Mutating a nanobody against a nuclear transport factor 2 family protein

The target, a nuclear transport factor 2 family protein from Deinococci: MTNFEIIQAIYQRFGQGDIPGVIALLDPNIDWVWYGPEAIPWAGMHKGTDAMMKFFMAIGQNVSVEAYEPREFLPGENGIVTVLGWQRVRVNATGKAWETNWAHIWTIKNGLITRAREYYDTVPVLEAFQG

The starting nanobody, numbered sequentially like the target: EVQLQASGGGLVQAGGSLRLSCAASGSTISDLVFAWYRQSPGKERELVAKSFITYKSAADSVKGRFTISNDAAKNTVDLQMNSLKPEDTAVYYCNAGNLQDFFFGRPGNDVWGQGTQVTVSS

Predicted complex (target, then binder):
Amino acid sequence: MTNFEIIQAIYQRFGQGDIPGVIALLDPNIDWVWYGPEAIPWAGMHKGTDAMMKFFMAIGQNVSVEAYEPREFLPGENGIVTVLGWQRVRVNATGKAWETNWAHIWTIKNGLITRAREYYDTVPVLEAFQG
Amino acid sequence: EVQLQASGGGLVQAGGSLRLSCAASGSTISDLVFAWYRQSPGKERELVAKSFITYKSAADSVKGRFTISNDAAKNTVDLQMNSLKPEDTAVYYCNAGNLQDFFFGRPGNDVWGQGTQVTVSS
């Protein structure tokens, strides 16, 4: 698979709820960061595939993804792919939803994702959690 | 459609053990997210243990005493309860949802099994 195909695959597999398929695209020592405050249950640093299971579980438990749209795939140098997208997500406990544009920066080496960085406007996310 | 059947409840003395089993039909357990809950009289249901693919966890109140495990051959998710205390007395419920609904479904798309009574005597 090319780097571009790997990044297309991770979005497709996540959209199907295929978390084992997502994990199979990751280096065992994956360095994954979701930038945001600790009040967001899945925010912060996640290293390795065991941490990634906790990351995905925290998401599924707390929110429901209503729309998830990777929009622009921007291949770069040195195995980096940037993706710009949009999502609508609802907090289960409060019933409130947020919509946000996002940026994901992926690093691929030897056919596996080794690093991920997720960037969001976290203010609407926090507001949806507060009710 | 997924259906759940919980079994294994009963009366046990404090310090004893029980094994609850949740049999799933209509889907394989590898496609499901599982939880065990319990409800004591006059209290809300509380989470006891979770099973998410290879990830397993237990609530702080039962950590070290209760273990959740999957049996793919029997298509069951089991709760091994050791060192039981009178405060563990409750109706125990299993709950499951499919992986896609876990992320993209509405809240409440999961299904519940019938409860099984666990009573721990002193």

Every structure and change in binding here is computed, not measured.

What do D to M at position 31, Q to K at 100, R to N at 106 and P to R at 107 do to the nanobody's interaction with the target?

Prediction: They tighten it. M31 brushes target D18, where aspartate made no steady contact. K100 still rests against target Q16 but loses the hydrogen bond to G15's backbone, and binder G105 loses one to target S64. R107 trades proline's packing on target N92 for a light touch on G60, while N106 stays clear. These contacts don't explain the gain. The mutant becomes the template, the best design so far, on which new mutations are made.

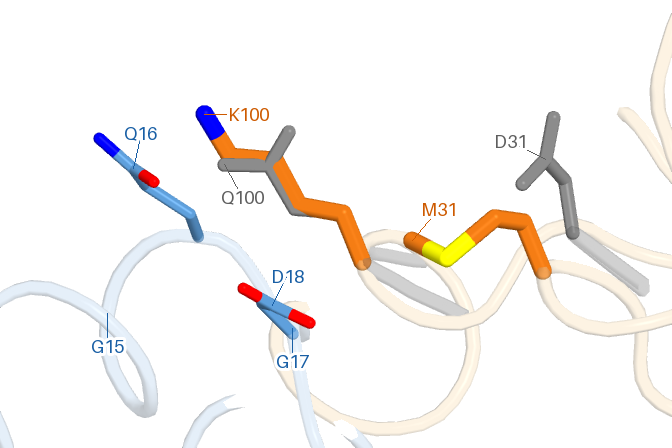
Q to K at 100 and D to M at 31 beside target G15 to D18, with old side chains gray, new ones orange and target residues blue. Here and below, any dashes link polar atoms that lie close in one sampled model; a bond that most other predictions lack is treated as absent in the text.

Are I to L at position 53, L to I at 99 and K to R at 100 a help, a hindrance or neither?

Prediction: A major hindrance. Binder I53 lies against target I19, P20 and M53, but leucine keeps only P20. Residue 99 shifts from target G17 to I19, and R100 stays on Q16. Despite small gains elsewhere, binder F52 loses target F56, suggesting a poorer hydrophobic fit.

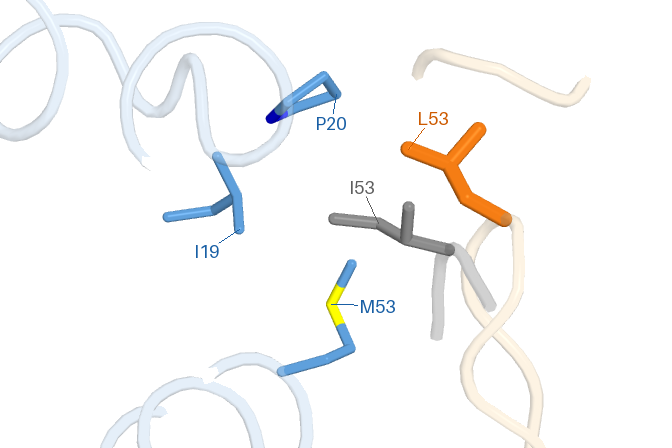
I to L at 53 with target I19, P20 and M53.

Is a mutant with F to V at position 102, F to Y at 103 and F to I at 104 affinity-enhancing, affinity-reducing or neutral?

Prediction: Strongly affinity-reducing, with no reliable bound structure. In the template's CDR3 loop, F102 covers target M57, G60 and Q61, F103 nestles among F14, I19, F56, I59 and G60, and F104 meets F14, G15 and V65. Shrinking the outer rings while adding a hydroxyl to the middle one plausibly spoils this largely nonpolar fit.

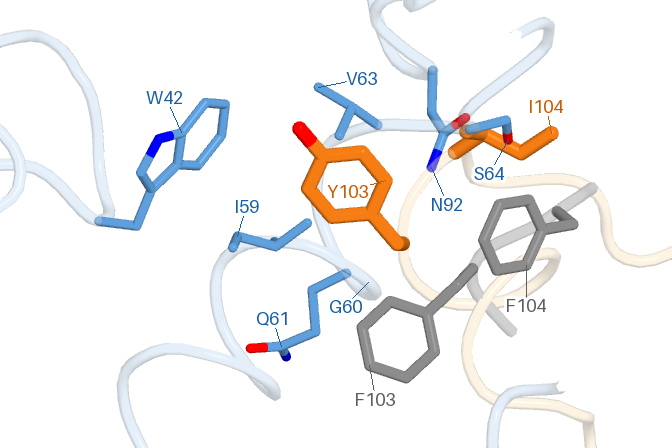
F to Y at 103 and F to I at 104, laid onto the template's pose near target I59, G60, V63 and S64.

How does binding fare with K to Y at position 50, I to D at 53 and F to E at 103?

Prediction: It is severely impaired, and the model cannot place the binder with confidence. Binder K50 had leaned on target M57, while I53 and F103 flanked target I19. Carboxylates are costly to strip of water, so they probably suit these greasy sites badly.

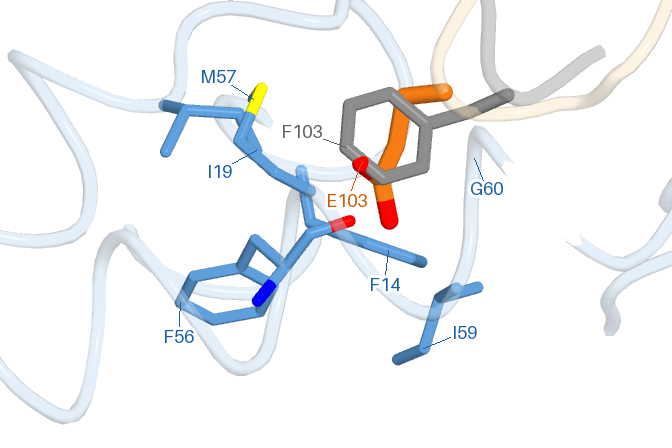
F to E at 103 among target F14, I19, F56 and I59.

Where does a mutant with F to Y at position 52, I to S at 53 and K to S at 100 stand against the template?

Prediction: Far behind, with no dependable docking. In CDR2, F52 normally sits against target I19, M53, F56 and M57, with I53 alongside. Both replacements bring hydroxyls to a hydrophobic patch, a likely liability. Serine at 100 also has less reach toward target Q16.

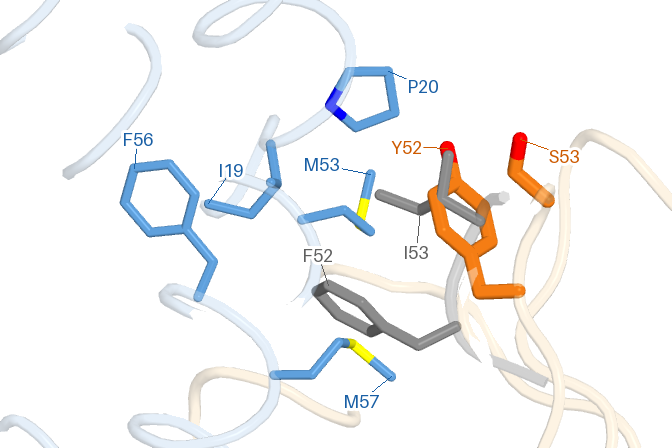
F to Y at 52 and I to S at 53 near target I19, P20, M53, F56 and M57.

Suppose the binder takes S to D at position 30, F to I at 52 and F to L at 103. What happens to binding?

Prediction: It weakens sharply, and the binding mode becomes uncertain. Binder S30 only grazed target P20, but both phenylalanines pressed on I19 and F56. Their replacements stay hydrophobic, so the trouble may be shape, especially isoleucine's early branch, or the new charge at 30.

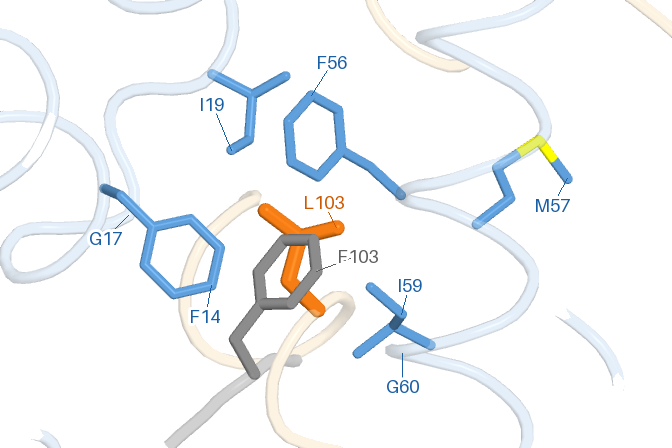
F to L at 103 near target F14, I19, F56 and I59.

What do K to Y at position 50, I to L at 53 and F to L at 102 do to the interaction?

Prediction: They loosen it greatly, leaving no trustworthy complex. Leucine may cover target M57, G60 and Q61 less well than the flat F102 ring, and Y50 could crowd the same M57. Neither can be separated from the change at 53.

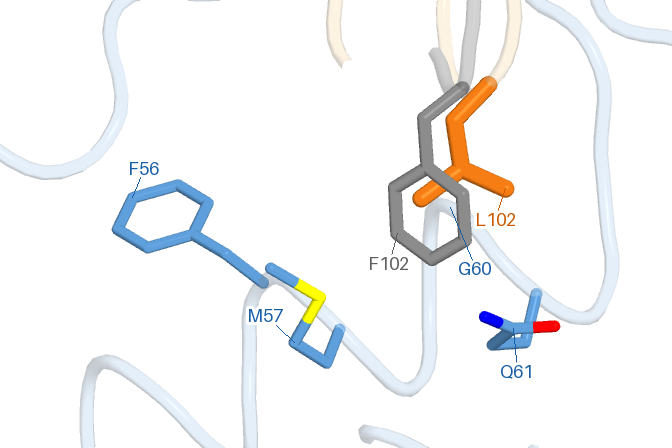
F to L at 102 beside target M57, G60 and Q61.

Do I to L at position 53, G to I at 97 and K to R at 100 help binding, hinder it or neither?

Prediction: They help. L53 now keeps target I19, P20 and M53, and R100 stays on Q16. Binder M31, L99 and R107 gain packing on target P20, I19 and N92, respectively. I97 makes no steady contact but might stiffen CDR3. The earlier mutant with L53 and R100 fared far worse, so keeping L99, adding I97 or both seem to matter. This mutant becomes the template.

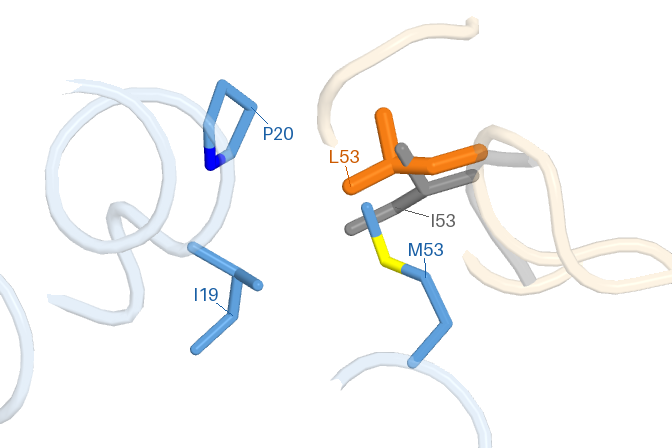
I to L at 53 against target I19, P20 and M53.

Would you class S to R at position 30, L to M at 53 and Y to P at 55 as affinity-enhancing, affinity-reducing or neutral?

Prediction: Heavily affinity-reducing. Residues 30 and 53 keep their partners, and binder M31 gains target D18. But where Y55 lay across target K54 and M57, proline just skims D50 and M53. Lost coverage and a constrained CDR2 backbone are plausible causes.

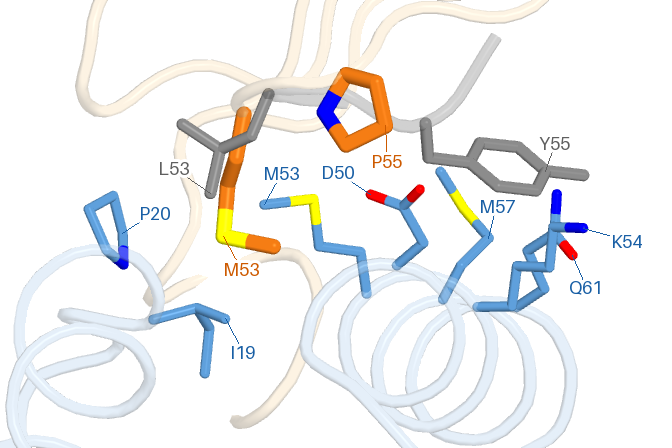
L to M at 53 and Y to P at 55 near target I19, D50, M53, K54 and M57.

What is the binding outcome of R to S at position 100, F to L at 103, F to M at 104 and G to N at 105?

Prediction: Badly impaired binding, without a credible bound arrangement. Both rings that met target F14 are gone, as is arginine's long reach to Q16. Replacing G105, next to target S64, may also restrict the loop's backbone.

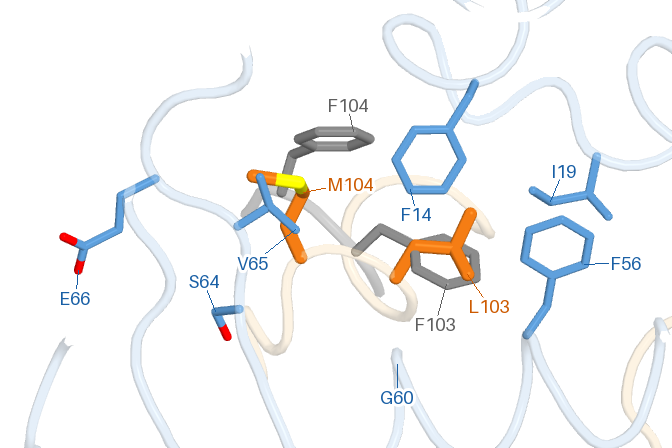
F to L at 103 and F to M at 104, laid onto the template's pose near target F14, I19, F56 and V65.

Where do K to N at position 50, Y to L at 55, F to L at 103 and F to L at 104 leave the binder relative to the template?

Prediction: A long way behind, with its placement unresolved. Binder K50 hardly reached target Q61, but the aromatics spanned K54, M57 and the patch around F14. Leucines probably cannot replace so much surface at once.

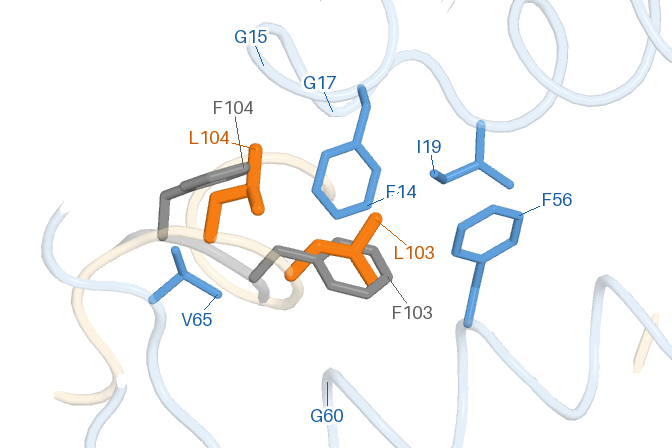
F to L at 103 and 104 near target F14, G15, I19, F56 and V65.

Suppose we introduce S to N at position 30, F to M at 52, N to T at 98 and F to L at 103. How does binding respond?

Prediction: Little change. N30 still grazes target P20, and residue 98 stays off the interface. M52 loses target I19 but holds M53, F56 and M57, perhaps because methionine flexes to fit. L103 retains only I19 packing and the backbone hydrogen bond to target V65. The contacts don't explain why these losses cost so little. The template stays.

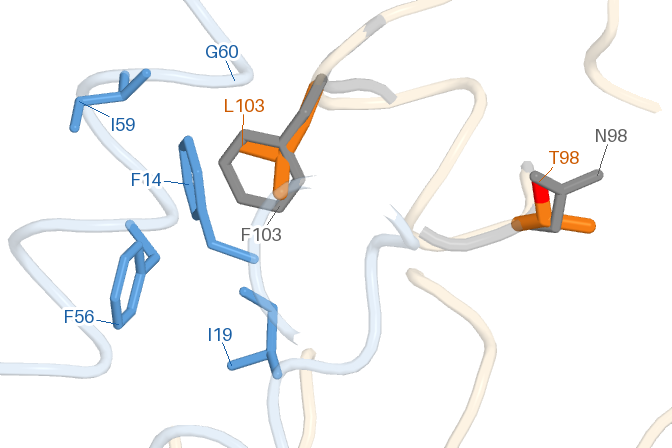
F to L at 103 and N to T at 98, with target F14, I19, F56 and I59.

What do M to R at position 31, K to N at 50 and Y to V at 55 do to the interaction?

Prediction: Nothing notable; it holds. Residue 31 lets go of target P20, binder L99 loses target I19, and binder F102 loses target M57. In possible compensation, N50 meets M57, and V55 adds target M53 while keeping K54 and M57. Position 55 apparently needs no ring. The template is unchanged.

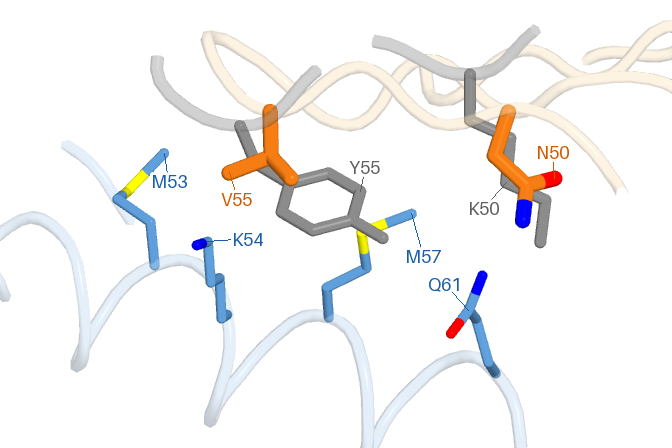
Y to V at 55 and K to N at 50 beside target M53, K54, M57 and Q61.

What is the verdict on M to Q at position 31, F to L at 103 and R to Y at 107: help, hindrance or neither?

Prediction: A large hindrance. Y107 keeps its packing on target N92 and adds hydrogen bonds to it and to the G60 and V63 backbone. However, Q31 leaves target P20, and L103 again gives up F14, F56, I59 and G60. The new bonds seem not to offset the combined losses, though L103 was tolerated in other company.

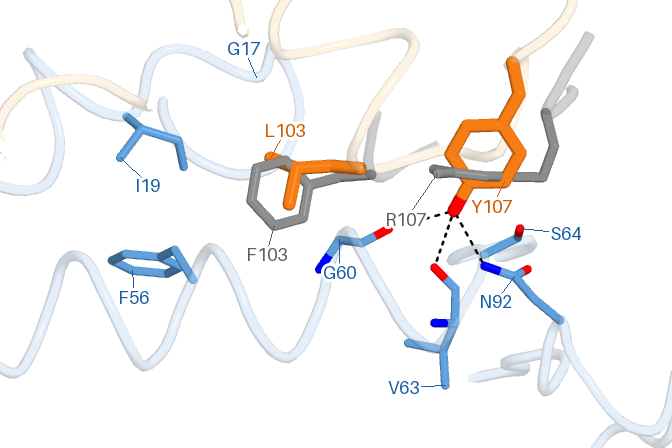
F to L at 103 and R to Y at 107 near target I19, F56, G60, V63 and N92.

Is a mutant with L to W at position 53, Y to I at 55 and R to K at 107 affinity-enhancing, affinity-reducing or neutral?

Prediction: Affinity-reducing. Bulky W53 swaps target I19 for I23, and I55 swaps target M57 for M53. K107 leaves target N92 to hydrogen-bond with the G60 and V63 backbone. CDR2 slipping off I19 and M57 may outweigh those bonds.

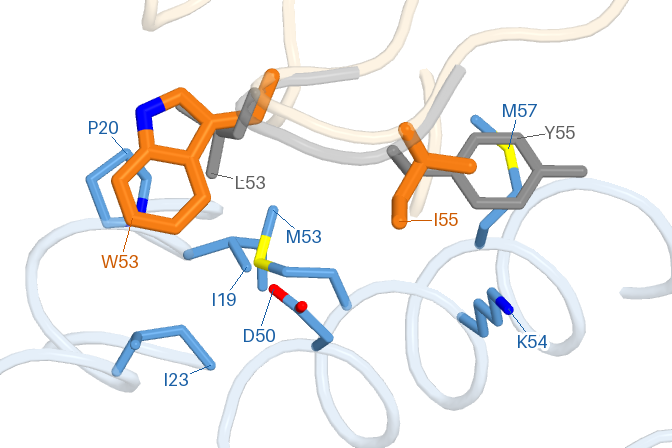
L to W at 53 and Y to I at 55 near target I19, I23, M53, K54 and M57.

The best design is therefore the template carrying M31, L53, I97, R100, N106 and R107. It has a confidently modelled interface and is predicted to bind far better than the start.

Its sequence: EVQLQASGGGLVQAGGSLRLSCAASGSTISMLVFAWYRQSPGKERELVAKSFLTYKSAADSVKGRFTISNDAAKNTVDLQMNSLKPEDTAVYYCNAINLRDFFFGNRGNDVWGQGTQVTVSS

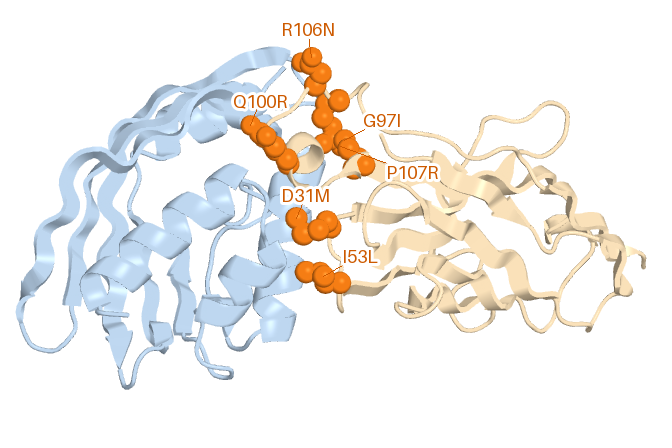
The final complex, with the target pale blue, the binder pale orange and side chains that differ from the start as orange spheres.

The predictions favor hydrophobic coverage of the target's helical surface around F14, I19, M53, F56 and M57. In CDR3, that means phenylalanines at 102, 103 and 104, with the backbone of 103 bonded to target V65. Leucine at 103 held level only once, and every mutant altering 102 or 104 fell far behind. In CDR2, they favor phenylalanine or possibly methionine at 52, leucine or isoleucine at 53, and tyrosine or possibly valine at 55. Around the edge, the best design keeps L99 on target G17 and I19, M31 on P20, and long arginines at 100 and 107 on Q16 and N92.

Since mutations always came in groups, the warnings are inferences: avoid charged or polar groups at 52, 53 and 103, proline at 55, removing neighboring CDR3 rings together, and trading nonpolar packing for peripheral hydrogen bonds.